A helical leucine, with phenylalanines and long, positively charged side chains for neighbours, marks the binding site on this target, an ECF-subfamily RNA polymerase sigma-70 factor from Desulfonatronum.

Target sequence: MEDKVAKALVREVLQGQTPCFAELVKGFESPVYNLALRMTGSPADAADLSQETFVRAWLHLDKYDLERKFFTWLYTLSLNLIRNHLAKTGRAVLSGQPHPDRELVEEARNANPAQSLAAKQDGLKVQDMLQRLPLEQREALLLRFFQDVSFKDMAVILGVTTSAAKMRVRRGLETMRRMGDE

Starting minibinder, 74 residues: SDIIYLFRFLGVKGAVLFLYLLHLAENGASKEEIRKAYDEAMKAIKEAEKKKGVKLSKYYQKILKEIEEKYLKQ

Structure prediction before any mutation:
Amino acid sequence: MEDKVAKALVREVLQGQTPCFAELVKGFESPVYNLALRMTGSPADAADLSQETFVRAWLHLDKYDLERKFFTWLYTLSLNLIRNHLAKTGRAVLSGQPHPDRELVEEARNANPAQSLAAKQDGLKVQDMLQRLPLEQREALLLRFFQDVSFKDMAVILGVTTSAAKMRVRRGLETMRRMGDE
Amino acid sequence: SDIIYLFRFLGVKGAVLFLYLLHLAENGASKEEIRKAYDEAMKAIKEAEKKKGVKLSKYYQKILKEIEEKYLKQ
């Protein structure tokens, strides 16, 4: 969705034309879902995080600065929710409560040594590699290459300089290169 | 938007070399750095094309041609 169209819909919603928000959702639903999917590796979590993104966008739409591109504001909301979710999931696992995800990891490690070797030999699924990246590198690669976001807009979304956004992409590519070696 | 295709076609190593070339070209790296990255990416592309019996998609071929014309003058 073009930013000019998104801003026009925002103005209509703020003027009381609340059905226009459904058009914003339709325009951004797919890229917001796909960002959450690639960040979490979980279709169920991505659906929940995408829904929460639009709920928060609805509740805070009057806080959106119209001088800013709408998608950059929406993506900041989405990434904040995704980061909080990943921190809670990691904290729940680190708190030591036995969970199916932890058991699945142990079973995969114990039961499938050949699968680990196949992953080592450039057979890695893209999603598995993304899950192994540090969070800041994963965000940067997804924005730059999966979402086609410019470095200028990435800097706004991530709250960093353009140089920092570029460096995160470079480091992410270096990390993935090491995963592909062997 | 066809990033998954790139990883499937080139493998992880080849895809990362291609994306690294794109990154250098877009961020004002020296012609020497871009030329080296281009040669590495092209080697990976030629190997993948030979193994698969098909050429890289026209979308990515066009991107490579634009980089060659802009940065790798005769």
């Amino acid at each position: 969705m073009e930013d000019k169209v998104a801003k026009a819909l925002v103005r209509e919603v703020l003027q009381g034309q609340t059905p226009c928000f459904a058009e914003l959702v339709k325009g951004f639903e797919s890229p917001v879902y796909n960002l959450a999917l690639r960040m979490t590796g979980s279709p169920a979590d991505a659906a929940d995080l995408s829904q929460e993104t639009f709920v928060r966008a609805w509740l805070h739409l009057d806080k959106y600065d119209l001088e800013r591109k709408f998608f950059t504001w929406l993506y900041t909301l989405s990434l904040n929710l995704i980061r909080n979710h990943l921190a809670k999931t990691g904290r729940a696992v680190l708190s030591g409560q036995p969970h199916p995800d932890r058991e699945l990891v142990e079973e995969a490690r114990n039961a499938n040594p050949a699968q680990s070797l196949a992953a080592k030999q450039d057979g890695l699924k893209v999603q598995d590699m993304l899950q192994r990246l540090p969070l800041e590198q994963r965000e940067a690669l997804l924005l730059r290459f999966f979402q086609d976001v410019s470095f200028k807009d990435m800097a706004v979304i991530l709250g960093v300089t353009t140089s920092a956004a570029k460096m995160r992409v470079r480091r992410g590519l270096e990390t993935m290169r090491r995963m592909g070696d062997e | 938007s066809d990033i998954i295709y790139l990883f499937r076609f080139l493998g992880v190593k080849g895809a990362v070399l291609f994306l690294y070339l794109l990154h250098l070209a877009e961020n004002g790296a020296s012609k020497e750095e871009i030329r080296k990255a281009y040669d590495e990416a092209m080697k990976a592309i030629k190997e993948a094309e030979k193994k698969k019996g098909v050429k890289l998609s026209k979308y990515y071929q066009k991107i490579l041609k634009e980089i060659e014309e802009k940065y790798l003058k005769q």

Every structure and binding outcome here is predicted, and none is measured.

That leucine is the target's L173, and L19 and H23 on the binder's second helix rest against it. Nearby, binder E26 and N27 reach target R144 and K166. The binder's first helix sets I3 against target F145 and F146, and F7 against target V126, M129 and M176.

## Variant 1: position 20

Y20→E leaves the modelled interface about the same. The tyrosine only grazes target R170 and L173, whereas glutamate lies against L173 and forms a salt bridge with R177. The new pairing brings no clear gain, so the starting design stays.

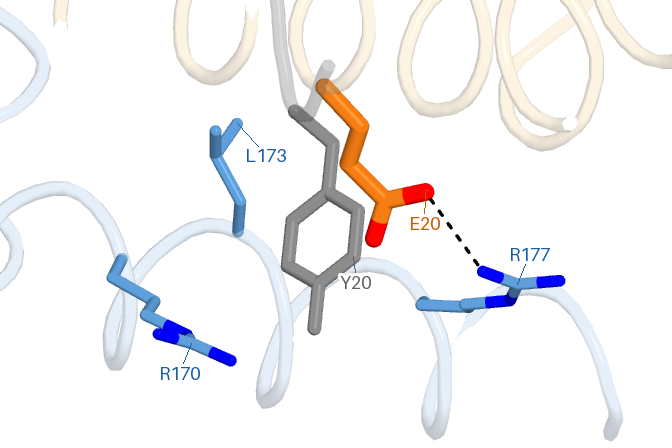
Y20→E near target R170, L173 and R177, with the old side chain gray, the new one orange and target residues blue. Only one of the repeated predictions is pictured each time, with dashes for its possible hydrogen bonds; the text follows the consensus of the predictions, so the two can differ.

## Variant 2: position 27

With N27→Y, predicted binding hardly changes. Tyrosine still leans on target K166 but lacks the asparagine's hydrogen bond to it, which suggests that bond is dispensable. The replacement is not kept.

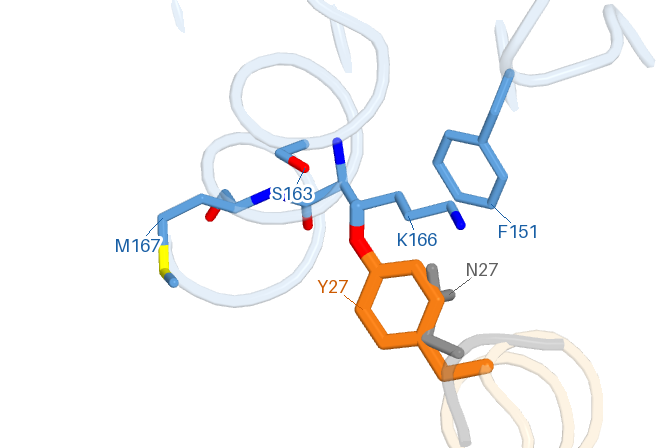
N27→Y beside target F151 and K166.

## Variant 3: position 12

V12→I makes little difference to the modelled interface. Both side chains touch target M129, and the extra carbon finds no new partner. Valine stays.

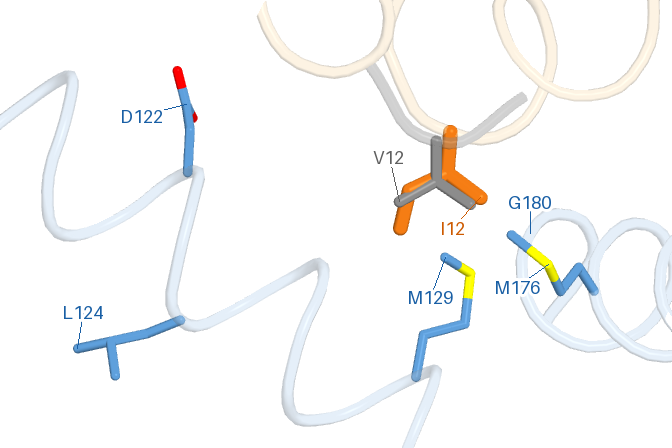
V12→I near target M129 and M176.

## Variant 4: position 19

L19→F is predicted to impair binding and is dropped. Leucine sits against target F145 and L173, while the variant cannot be placed reliably on the target. The ring may be too bulky for that space.

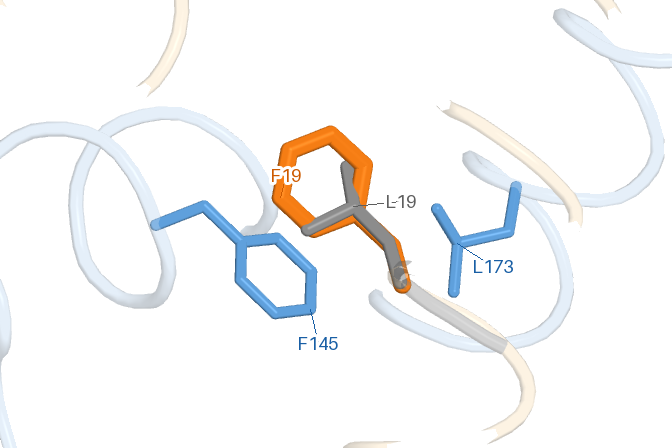
L19→F overlaid on the earlier design's pose, with target F145 and L173.

## Variant 5: position 23

The modelled interface improves greatly with H23→Y. Tyrosine keeps the histidine's contacts with target F151, K166, V169, R170 and L173, and adds a hydrogen bond to the K166 backbone. Its ring probably suits this pocket, where even lysine and arginine offer nonpolar stems, while its hydroxyl extends its reach. This becomes the best design so far.

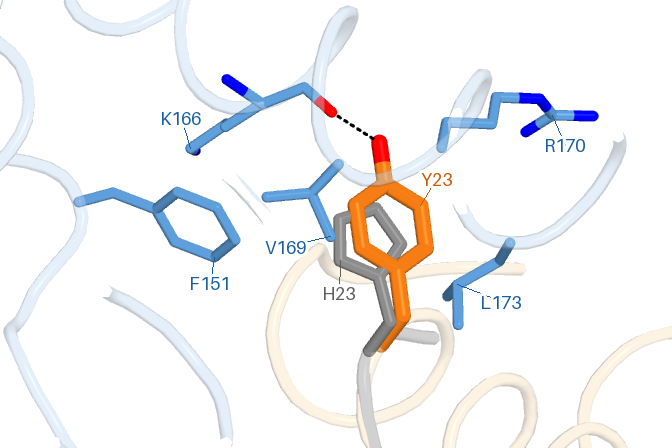
H23→Y among target F151, K166, V169, R170 and L173.

## Variant 6: positions 7, 13 and 23

F7→T + K13→Q + Y23→R is predicted to impair binding severely and is discarded. In the best design so far, binder F7 meets target V126 and M176, binder K13 pairs with target D181, and binder Y23 fills its pocket. The variant has no dependable bound arrangement. Losing both aromatic rings is a plausible cause, but no single replacement can be blamed.

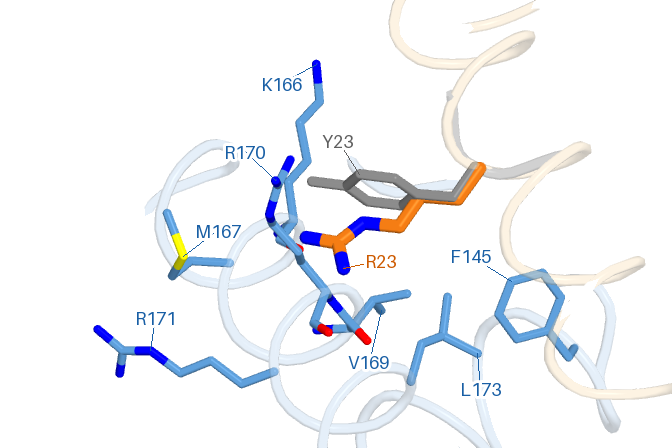
Y23→R overlaid on the earlier design's pose, near target K166, R170 and L173.

## Variant 7: positions 13, 20 and 26

With K13→R + Y20→V + E26→F, the modelled interface deteriorates sharply. Arginine preserves the salt bridge to target D181, and valine, like tyrosine, only skims the target. Phenylalanine gives up the glutamate's salt bridge to target R144 and its contact with F151. That loss may contribute, though the replacements cannot be separated. New contacts from binder L22 and N27 do not compensate, and nothing is kept.

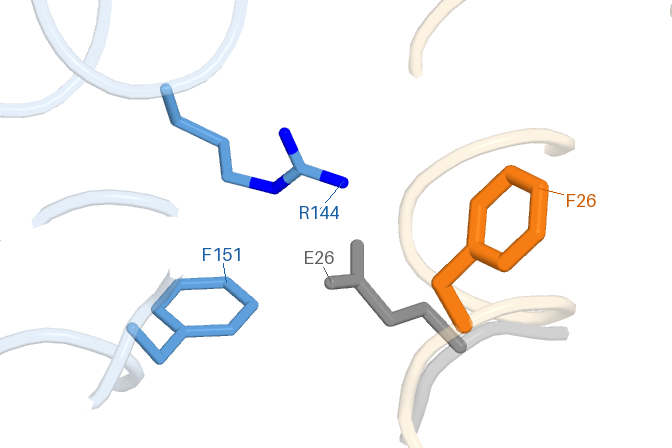
E26→F beside target R144 and F151.

## Variant 8: position 13

K13→E leaves predicted binding essentially level. A salt bridge with target D181 gives way to two neighbouring negative charges, so this pairing seems to count for little. Lysine remains.

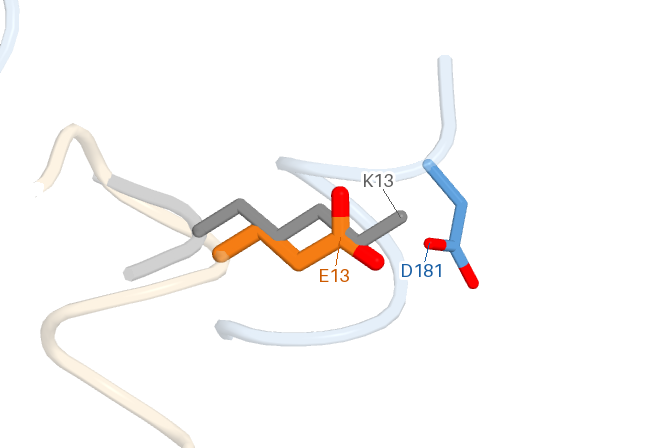
K13→E next to target D181.

## Variant 9: position 26

E26→A is predicted to impair binding. Glutamate pairs with target R144 and touches F151, whereas alanine makes no lasting contact. In this design, added contacts from binder I3 and I4 apparently cannot cover the loss, and glutamate stays.

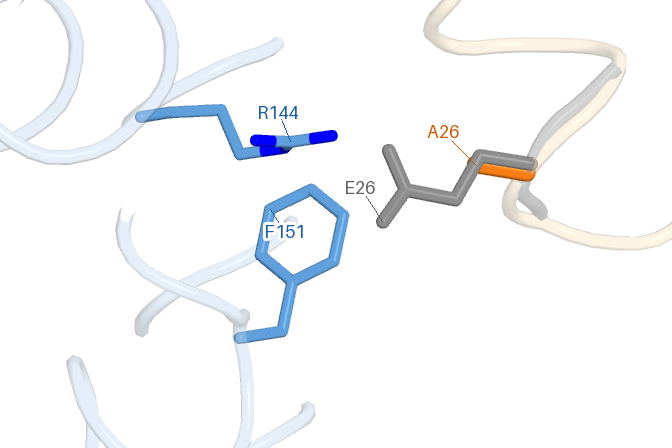
E26→A with target R144 and F151.

## Variant 10: position 3

The modelled interface holds steady with I3→V. Isoleucine touches target F146 here, and valine touches both F145 and F146. Either branched side chain seems adequate for these rings, and isoleucine is retained.

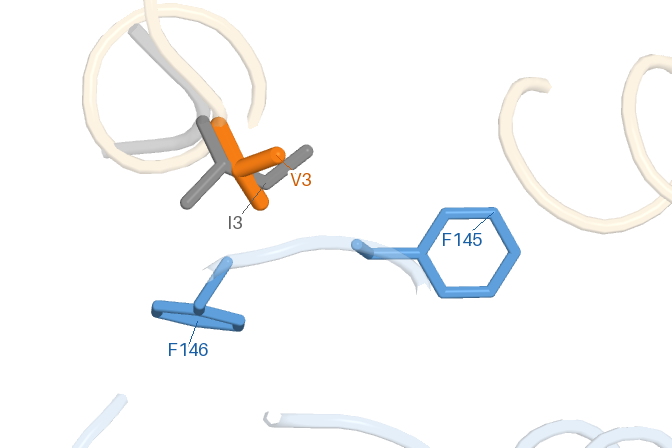
I3→V against target F145 and F146.

## Variant 11: position 19

L19→W makes the modelled interface deteriorate badly. Tryptophan keeps the leucine's partners, target F145 and L173, and adds F146, so the contacts alone do not explain the result. Since phenylalanine also fares poorly, large rings may keep the helix from seating properly. Leucine stays.

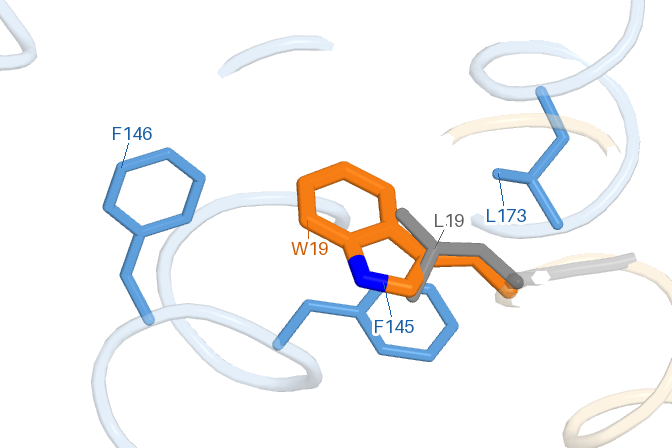
L19→W among target F145, F146 and L173.

## Variant 12: position 12

V12→P is predicted to improve binding and is carried forward. Proline touches target M129 just as valine does, while binder I3 gains contact with target F145. Proline is often comfortable at the beginning of a helix, and its rigidity may help position the binder's second one.

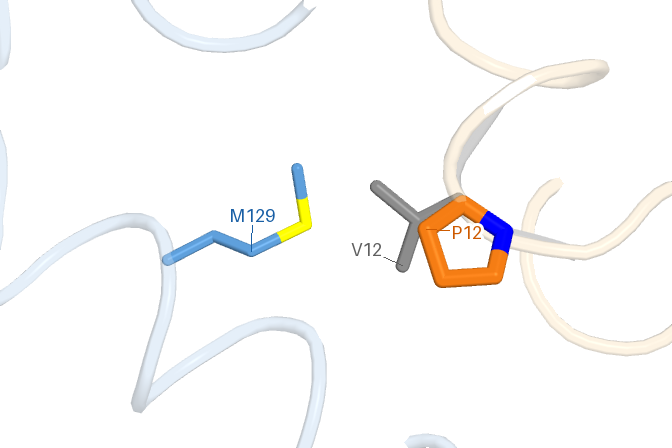
V12→P beside target M129.

## Variant 13: position 23

Y23→E is predicted to impair binding heavily and is rejected. Glutamate forms a salt bridge with target R144 and touches F145, V169 and L173, but loses the tyrosine's hold on F151, K166 and R170, hydrogen bond included. Binder E26 also slips off target F151. A charge pair appears a poor substitute for a ring that fills the pocket.

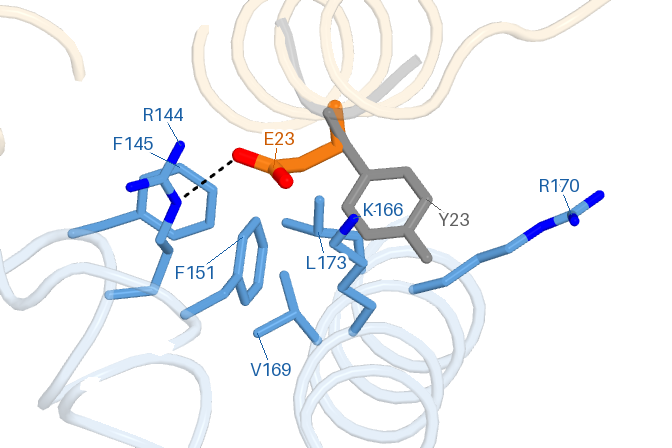
Y23→E near target R144, F145, F151 and K166.

## Variant 14: position 3

I3→V, now alongside binder P12, again has no clear effect on predicted binding. Both side chains meet target F145 and F146. Binder I4 gains contact with F146, while binder E40 loses a salt bridge to target R177. Isoleucine remains.

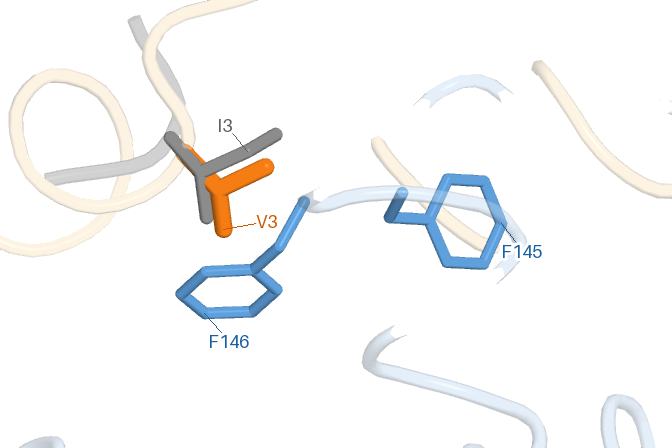
I3→V with target F145 and F146.

## Variant 15: position 27

With N27→A, the modelled interface improves, giving a new best design so far. Alanine still touches target K166 and hydrogen-bonds to it through the binder's backbone. Binder F7, L22 and E26 gain packing against target M129, F145 and R144 respectively, although binder Y23 loses its hydrogen bond and binder E40 its salt bridge. The smaller side chain may let the helices settle closer.

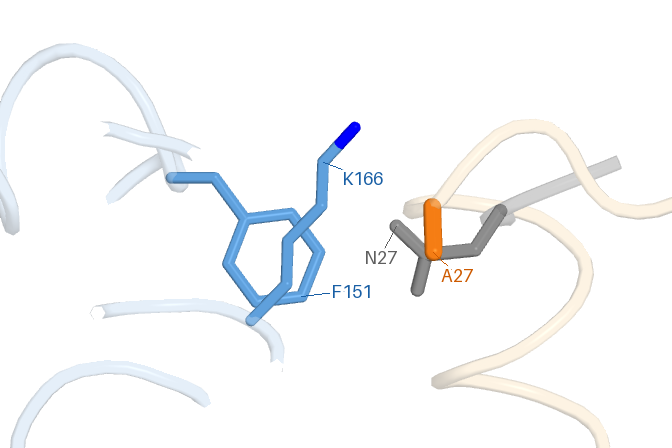
N27→A beside target F151 and K166.

## Variant 16: position 26

This time E26→A leaves predicted binding about unchanged, and it is not adopted. The salt bridge to target R144 disappears, but alanine now touches target F151, and binder Y23 regains its hydrogen bond. These contacts may offset the loss seen in variant 9, a reminder that a replacement's effect depends on its surroundings.

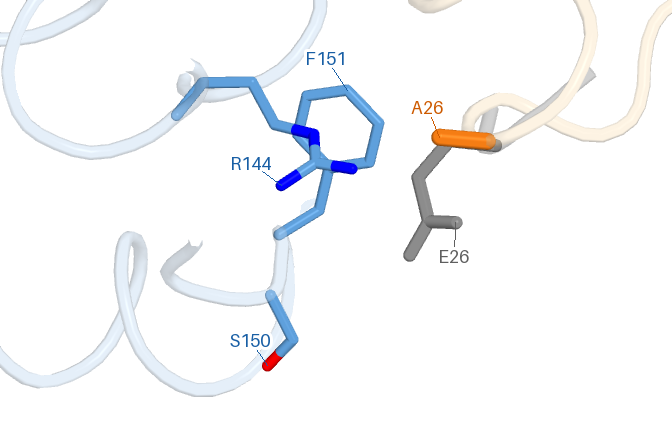
E26→A near target R144, S150 and F151.

## Variant 17: positions 4, 20 and 26

I4→D + Y20→E + E26→A is predicted to improve binding, and all three are kept. Where isoleucine only brushes the target, aspartate forms a salt bridge with its R38. Binder E20 keeps contact with target L173 and pairs with R177. Binder A26 gives up target R144 but stays on F151, joined by binder A27, and binder Y23 recovers its hydrogen bond. The new charge pairs plausibly help, but I4→D is never tried alone, so the gain belongs to the combination.

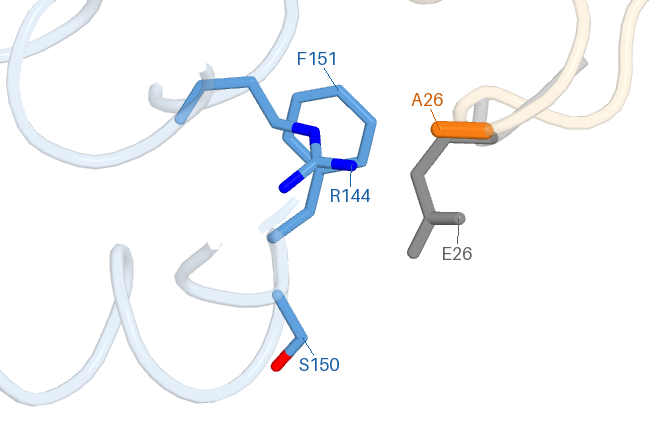
E26→A alongside target R144, S150 and F151.

## What this target wants

Variant 17 is the best design overall, with a confidently modelled interface and predicted binding far better than the start. It carries I4→D + V12→P + Y20→E + H23→Y + E26→A + N27→A.

Final sequence: SDIDYLFRFLGPKGAVLFLELLYLAAAGASKEEIRKAYDEAMKAIKEAEKKKGVKLSKYYQKILKEIEEKYLKQ

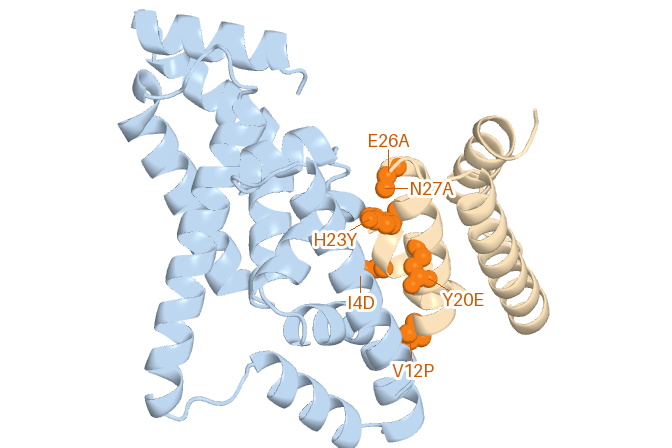
The final complex, with the target pale blue, the binder pale orange and side chains that differ from the start as orange spheres.

Above all, the predictions favor tyrosine at binder position 23, in the pocket formed by target F151, K166, V169, R170 and L173. They also favor leucine at 19 against target F145 and L173, proline at 12 beside target M129, and a small alanine at 27 beside target K166. A branched nonpolar residue at 3 and phenylalanine at 7 extend the hydrophobic face, though 7 is never varied alone.

Around this core, acidic residues at binder positions 4 and 20 complement target R38 and R177, with a predicted benefit seen only in combination. Position 13 tolerates either charge, and 26 accepts alanine once binder P12 and A27 are present. The models argue against large rings at 19 and against trading the tyrosine at 23 for a charged residue, even one that gains a salt bridge.